Nanobody variants against a restriction endonuclease S subunit

The target was restriction endonuclease subunit S from Bacillota, possibly a single domain of it: MELKQLASIIQGNIPTRIEVSEGVSIETITMQELNYIANVSDDLPVEKHIVVQGDKLNTYSLTQNKDVVVGLSSGKAIVIDNKRANRLILSNLAIIRIKDTNLLDPYYLCWLINNNKAEIRKMQQGTTAVSIIPLSKLKSFDVTLVPIETQRTIGKIDELKRQRDRTTHSIEAKKADVLAQQLMIIYEKESKDGKKRV

The starting design was a 116-residue nanobody: QVQLQESGGGLVQAGGSLRLSCAASGNIYSNILMGWYRQAPGKEREFVAGIRDQSTWYADSVKGRFTISRDNAKNTVYLQMNSLKPEDTAVYYCAASENNDKETYWGQGTQVTVSS

The predicted pose of the binder on its target:
Amino acid sequence: MELKQLASIIQGNIPTRIEVSEGVSIETITMQELNYIANVSDDLPVEKHIVVQGDKLNTYSLTQNKDVVVGLSSGKAIVIDNKRANRLILSNLAIIRIKDTNLLDPYYLCWLINNNKAEIRKMQQGTTAVSIIPLSKLKSFDVTLVPIETQRTIGKIDELKRQRDRTTHSIEAKKADVLAQQLMIIYEKESKDGKKRV
Amino acid sequence: QVQLQESGGGLVQAGGSLRLSCAASGNIYSNILMGWYRQAPGKEREFVAGIRDQSTWYADSVKGRFTISRDNAKNTVYLQMNSLKPEDTAVYYCAASENNDKETYWGQGTQVTVSS
Repeated sequence: MELKQLASIIQGNIPTRIEVSEGVSIETITMQELNYIANVSDDLPVEKHIVVQGDKLNTYSLTQNKDVVVGLSSGKAIVIDNKRANRLILSNLAIIRIKDTNLLDPYYLCWLINNNKAEIRKMQQGTTAVSIIPLSKLKSFDVTLVPIETQRTIGKIDELKRQRDRTTHSIEAKKADVLAQQLMIIYEKESKDGKKRV
Repeated sequence: QVQLQESGGGLVQAGGSLRLSCAASGNIYSNILMGWYRQAPGKEREFVAGIRDQSTWYADSVKGRFTISRDNAKNTVYLQMNSLKPEDTAVYYCAASENNDKETYWGQGTQVTVSS
């Protein structure tokens, strides 16, 4: 079943068309933040705000809880939590807003997008040297509707794996830092002892 | 359909405070964007403040003086207006919009007059 039958697909706003010098400041979701959440990058995201017209606030591509947000250059997706609701999406990202979560689970869809290399390649074929997913290709994304309880199980396991992988990576980075510090302590101690012998 | 009813407008001296209320009726979900706009005589209607879920937004002219809040149990949005200035004199309108929907529902408006 094609994704456009199951969800509304909203491309992010073009920043040069909406940004103003005086108005309402809105926090965005950046590609950097998406890549961090999706375990594609270890770089901690930096908050980014843009100033827009407040009287047009209802017309902007703002996130909601349980939206699936996709990076159009990377083909990577995340599920929006309450902490990331009401954030502005710019034109390098798209929102997939599921119409009926009893038919399609957002975490299952996120898993499909992130782990279906064959379908991602189809969406990226025929593009320029920079692989950009056209919105029309995202709308035609083939979604296999397995039973909803199976979808929820897959989605749960994938979300737990994402959290575990982030935690494991953080622990290993800290272990590496501690080891490097211990080696420096040894080096400094031996250098100090060598000076005494001279 | 959403119907909006404002209340709490009136006359106040500069430096004073008022609290506006907007009761919403109809099929309203917690993720609806609600807000306050104002229109002074001879001027365009301008955005004052907005709220959706836990997120709030303010026009620069009212930041630090006005506070928007929402009681989801009552489907009511409030605008606490402190340190009022004569420039805040306007008809204040409540508005509601669904996310990414171009249709906006408006209240009838309530007059706020700030005397010097």

Structures and binding effects alike were computed, not measured. Residues were numbered sequentially along each chain, without an antibody scheme.

The nanobody lay across target V24, L57 and their neighbors, covering them with L33 of CDR1, framework Y37 and F47, and W57 of CDR2. Its R52, D53 and S55 hydrogen-bonded to target loop residue N86, and N31 to target Q64. CDR3 ran along the target's short L57–T59 helix, making several hydrogen bonds to N58.

1. The substitution L33->Y, in CDR1, was predicted to destabilize binding. Leucine had packed against target L57 and N58, whereas the tyrosine variant could not be placed reliably. The larger, polar-tipped ring may have fitted this spot poorly. The starting design remained the incumbent, the best design so far.

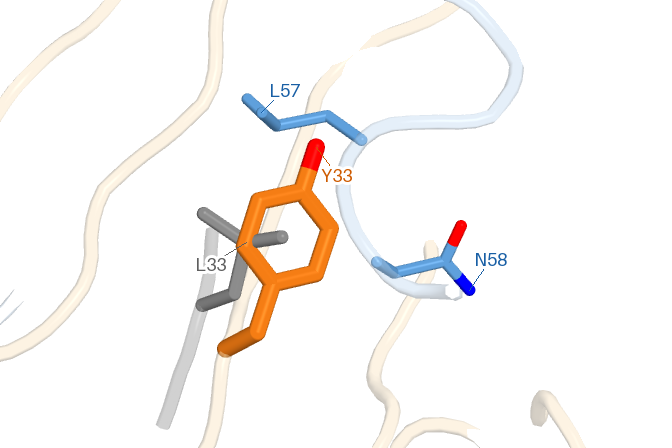
Binder L33->Y beside target L57 and N58, with the old side chain gray, the new one orange and target residues blue. These views use one predicted model apiece and draw its polar contacts as dashes; the description keeps to bonds found in a majority of the models.

2. Modeling suggested that, upon K102->P in CDR3, the binder retained its affinity. Lysine had only grazed target N58, and proline grazed N58 and T59, so the position seemed peripheral. Binder N31 lost its hydrogen bond to target Q64 without evident cost. The incumbent stayed.

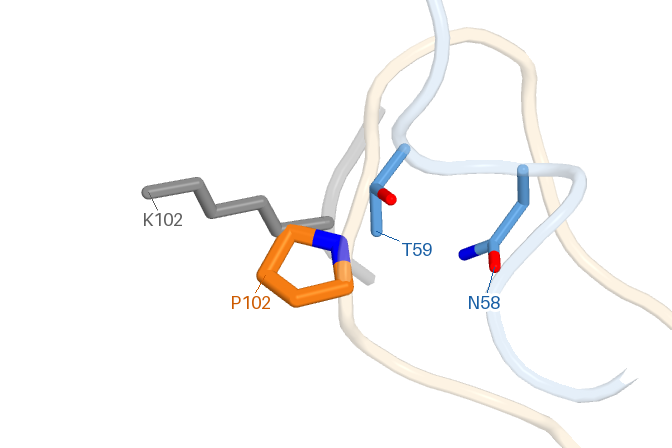
Binder K102->P with target N58 and T59.

3. The binder was altered by N31->S/D53->F, and its predicted grip loosened. Serine in CDR1 gave up the hydrogen bond to target Q64, and phenylalanine in CDR2 traded the one to target N86 for packing on Q64 and N86. Binder R52 and N99 gained hydrogen bonds, but R52 also came near the like-charged target R97. Lost polar pairing or repulsion could have been responsible, and the pair was dropped.

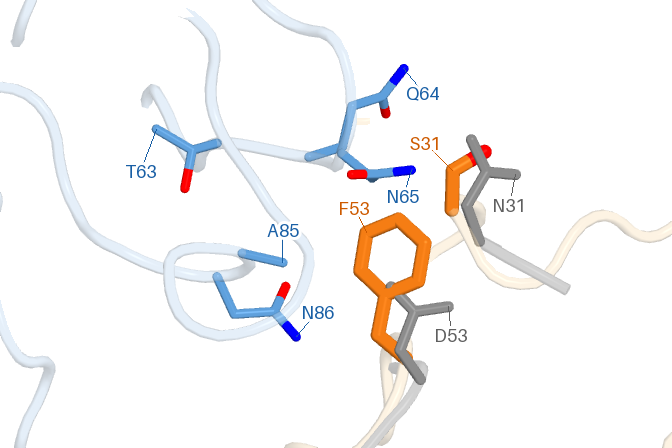
Binder N31->S/D53->F with target Q64, N86 and neighbors.

4. For W57->N/S97->L, the computed verdict was strongly destabilizing, with no dependable bound structure. Tryptophan had covered target V24, L57 and N86, a span that small, polar asparagine could hardly match. Leucine also added bulk where the CDR3 serine had rested on target N58. Their effects could not be separated, and neither was kept.

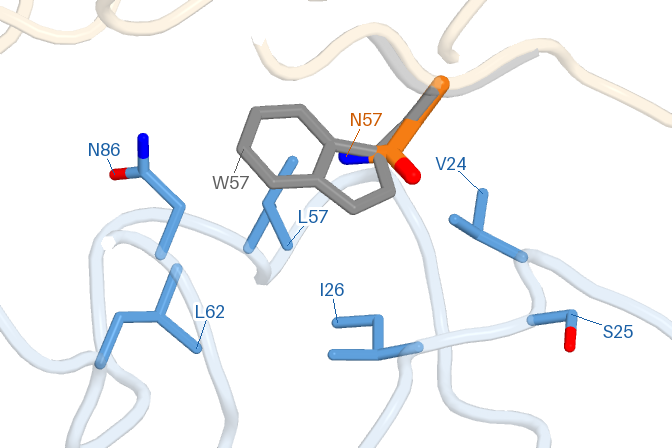
Binder W57->N, overlaid on the incumbent's pose, with target V24, I26, L57 and N86.

5. Upon Y58->F in CDR2, modeled affinity held about steady. Tyrosine had brushed target V24, and phenylalanine brushed G23 and V24, suggesting that the hydroxyl contributed little. The incumbent kept its tyrosine.

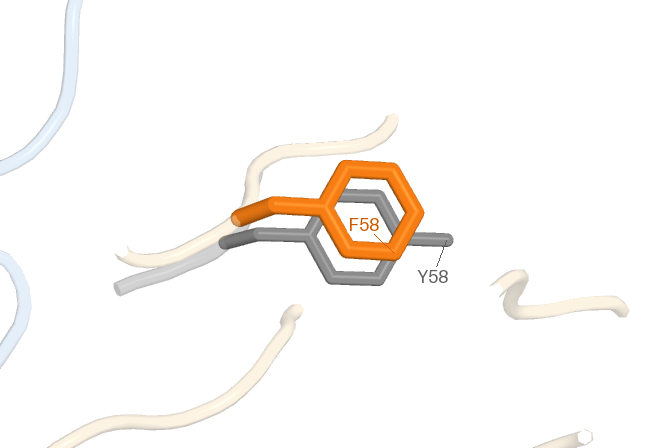
Binder Y58->F, with no target residue near enough to draw.

6. With D53->N/N100->D, the predicted grip weakened and the binding mode became uncertain. Binder D53 had hydrogen-bonded to target N86, and N100 had paired backbone to backbone with target N58. Both substitutions preserved shape, so moving a negative charge from CDR2 to CDR3 was a plausible cause. The variant was set aside.

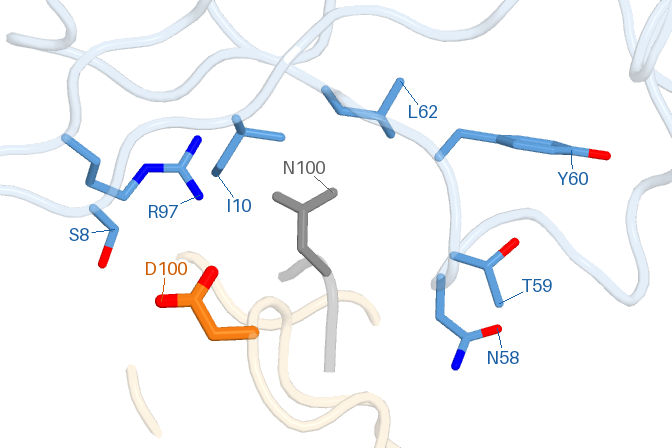
Binder N100->D, overlaid on the incumbent's pose, with target N58, T59, Y60 and R97.

7. The CDR3 pair N99->Q/T104->K was predicted to stabilize binding greatly. Residue 99 switched its hydrogen bond from the backbone of target L62 to Q64, and residue 104 from target N58 to the backbone of D55. Binder N31 lost its bond to target Q64, and R52 its packing on target L62. The longer side chains may have reached their partners more comfortably, though their shares were unresolved. This became the incumbent.

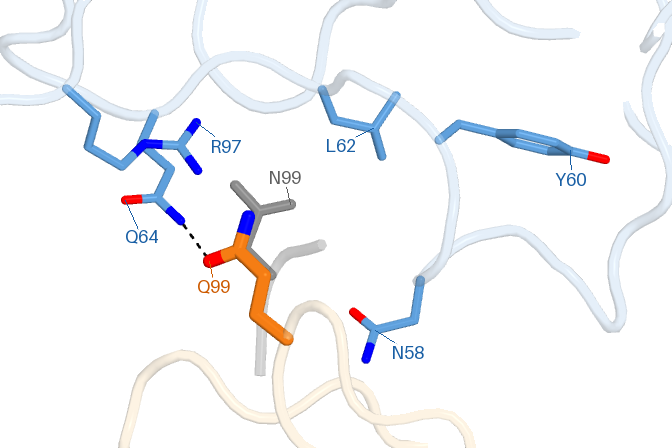
Binder N99->Q with target N58, Y60, L62 and Q64.

8. Modeling suggested that, upon W57->I/N100->A, the binder lost much of its affinity, and no trustworthy pose emerged. Isoleucine was hydrophobic but lacked the broad ring that had spanned target V24, L57 and N86. Alanine could in principle keep residue 100's backbone bond to target N58, so suspicion fell on losing tryptophan, without proof. Both were discarded.

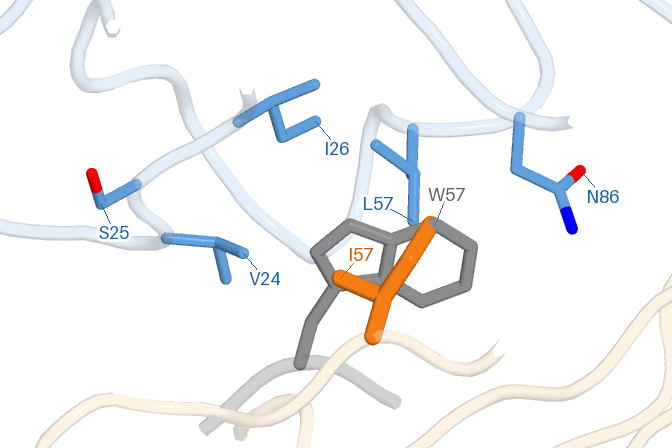
Binder W57->I with target V24, I26, L57 and N86.

9. CDR2 was altered by R52->K, and the predicted grip tightened. Arginine had made two hydrogen bonds to target N86. Lysine kept the backbone one, packed on N86 and bonded to target N58. Binder N31 and S97 also gained backbone bonds to that N58, and W57 reached target I26. The slimmer cation perhaps let the surfaces settle together, and it was carried forward.

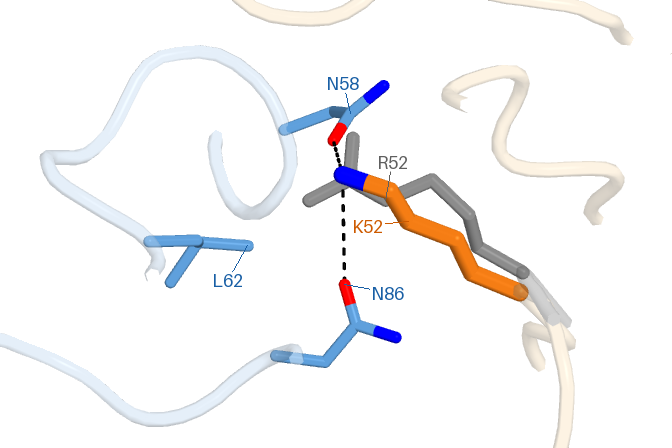
Binder R52->K with target N58, L62 and N86.

10. K102->P, applied to the new incumbent, was computed to be neutral for binding. Lysine had no consistent partner, and proline only skimmed target T59. Neither the charge nor the flexibility seemed needed here, and the incumbent stood.

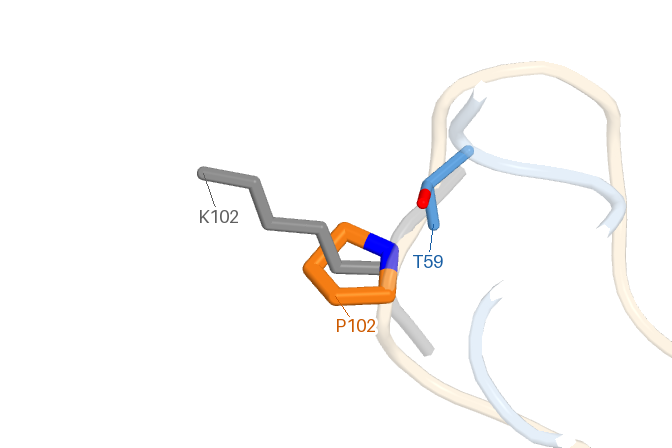
Binder K102->P with target T59.

11. Upon D53->E/A59->P in CDR2, the modeled binder gained affinity. Glutamate preserved both the negative charge and the hydrogen bond to target N86. Proline packed against target V24, where alanine had only grazed G23 and V24. That added nonpolar contact was a plausible benefit, though neither substitution was tested alone. Both entered the incumbent.

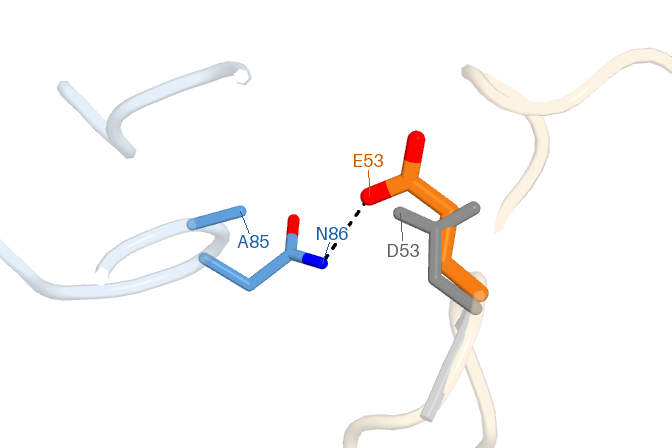
Binder D53->E with target A85 and N86.

12. The binder was altered by N100->G, and its predicted grip stayed much as it was. Glycine kept the backbone pairing with target N58, suggesting that the asparagine side chain was dispensable. Elsewhere, binder S55 and Q99 gained contacts while N31 and D101 lost some. The substitution was not adopted.

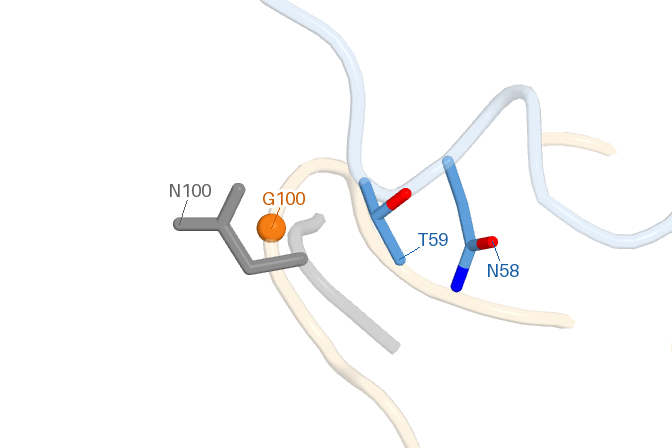
Binder N100->G with target N58 and T59.

13. For S55->T/S97->I, the computed verdict was destabilizing. Threonine packed on target N86 as serine had, but isoleucine replaced residue 97's backbone hydrogen bond to target N58 with packing alone. A branched side chain may have held CDR3 off the helix, although threonine could also have contributed. The incumbent stayed.

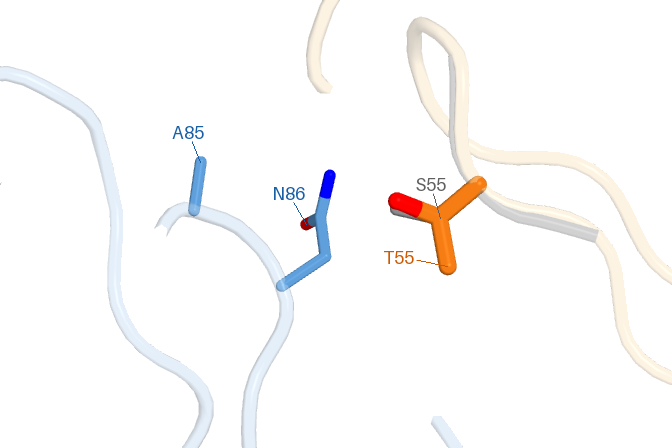
Binder S55->T with target A85 and N86.

14. Modeling suggested that, upon L33->Y/E53->Y, the binder lost a great deal of affinity. Y33 still packed on target L57 and N58, but Y53 lost the hydrogen bond to target N86 and scarcely met it. Binder N31, K52 and S97 lost their existing bonds to target N58, while S97 and K104 formed new ones. The added bulk probably disturbed this network, in keeping with variant 1. Neither tyrosine was kept.

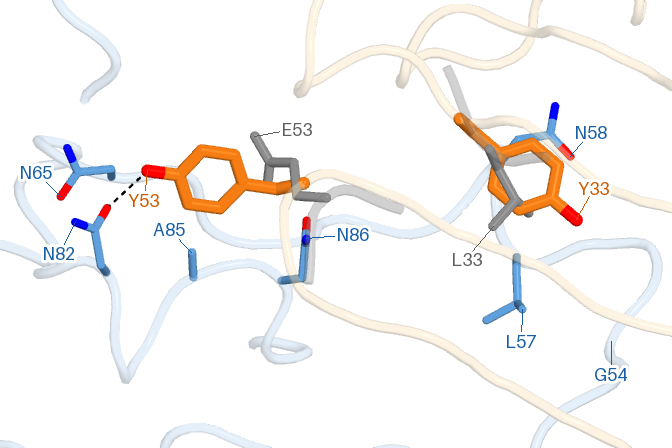
Binder L33->Y/E53->Y with target L57, N58, A85 and N86.

15. With Y58->R/D101->V, the predicted grip was essentially unchanged. Arginine, like tyrosine, only brushed target V24, and valine gave up the CDR3 aspartate's packing on target T59. Both positions appeared tolerant even of changes in charge, and the incumbent remained.

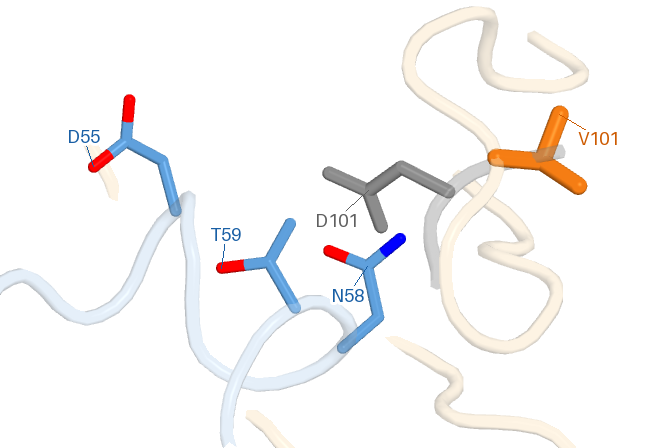
Binder D101->V with target D55, N58 and T59.

16. The substitution K104->G was predicted to destabilize binding. Lysine's hydrogen bond to the backbone of target D55 vanished, with no lasting contact in its place. Binder N31, K52 and S97 also lost bonds to target N58, which new bonds from S55, Q99 and D101 apparently did not offset. Lysine seemed to anchor CDR3 and was retained.

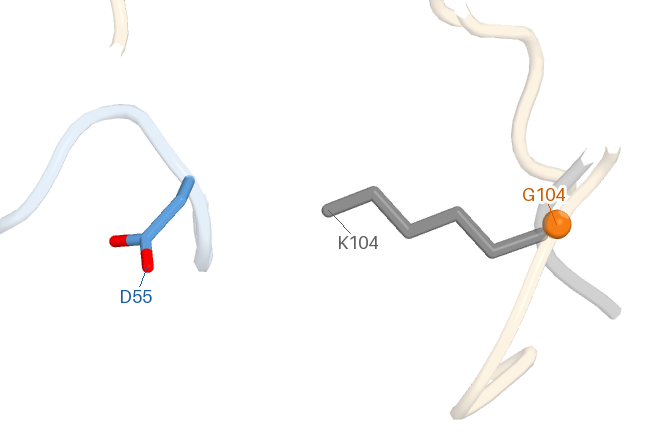
Binder K104->G with target D55.

17. Upon S55->Y/N100->V, modeled affinity fell sharply. Tyrosine packed on target A85 and N86 and bonded to the backbone of N82, but valine lost residue 100's backbone pairing with target N58. Binder N31 and K52 also lost their bonds to N58, although K102 gained one. Branched valine may have distorted CDR3 where glycine had not, or tyrosine may have shifted CDR2. The pair was dropped.

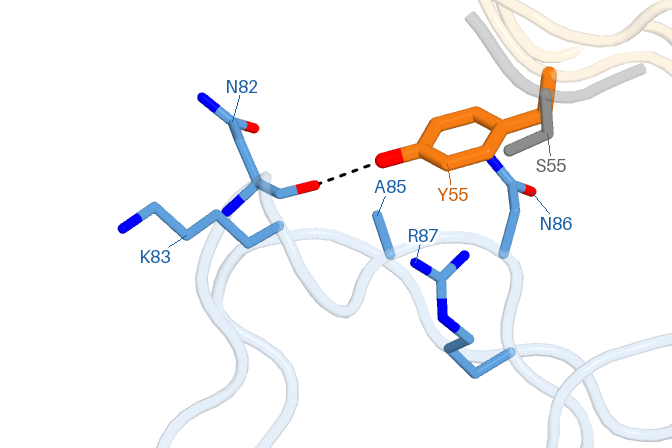
Binder S55->Y with target N82, A85 and N86.

18. The binder was altered by W57->A/E98->Q, and its predicted grip loosened greatly, leaving no reliable pose. Alanine removed the ring covering target V24, I26, L57 and N86. Residue 98 had bonded to target N58 through its backbone, which glutamine preserved chemically, so losing tryptophan was the likelier cause. The incumbent stood.

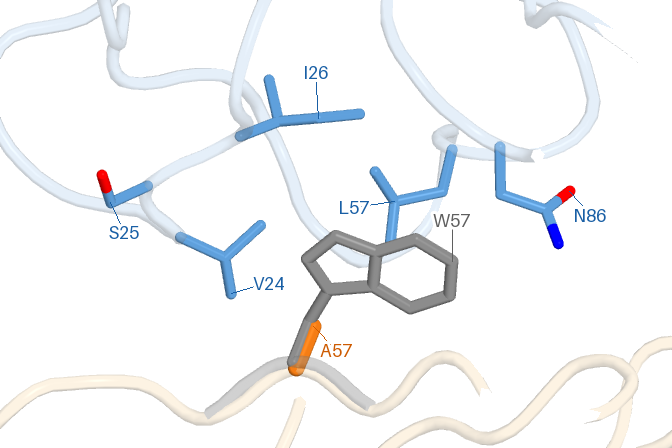
Binder W57->A, overlaid on the incumbent's pose, with target V24, I26, L57 and N86.

The best design was variant 11, carrying R52->K/D53->E/A59->P/N99->Q/T104->K. It was predicted to bind far better than the start, with a confidently modeled interface in which binder Q99 now bonded to the backbone of target N58.

Final sequence: QVQLQESGGGLVQAGGSLRLSCAASGNIYSNILMGWYRQAPGKEREFVAGIKEQSTWYPDSVKGRFTISRDNAKNTVYLQMNSLKPEDTAVYYCAASEQNDKEKYWGQGTQVTVSS

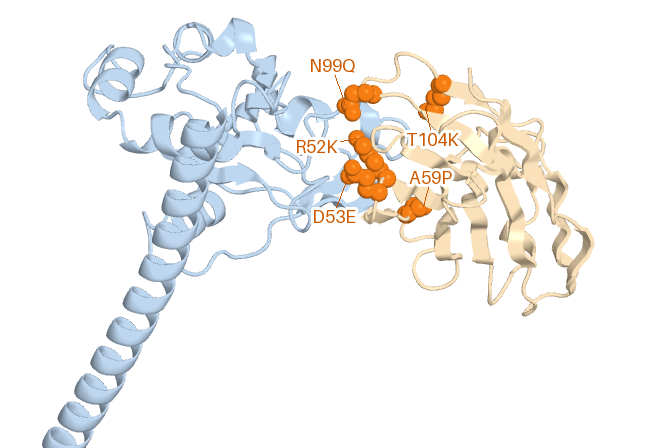
The final complex, with the target pale blue, the binder pale orange and side chains differing from the start as orange spheres.

For this target, the predictions favored broad nonpolar cover of V24, I26 and L57, supplied by binder L33, F47, W57 and P59. Target N58 was the polar hub, engaged by binder K52 and by backbone bonds from residues 31, 97, 98 and 100, with Q99 alongside. Target N86 was best met by lysine at binder position 52, an acid at 53 and a small residue at 55. Binder K104, long enough to reach the backbone of target D55, was also favored, while binder positions 58, 101 and 102 tolerated the changes tried.

The predictions argued against tyrosine at binder position 33. Less directly, since the evidence came from paired substitutions, they also disfavored replacing W57, aromatic rings at 53 or 55, bulky aliphatic residues at 97, and valine or aspartate at 100.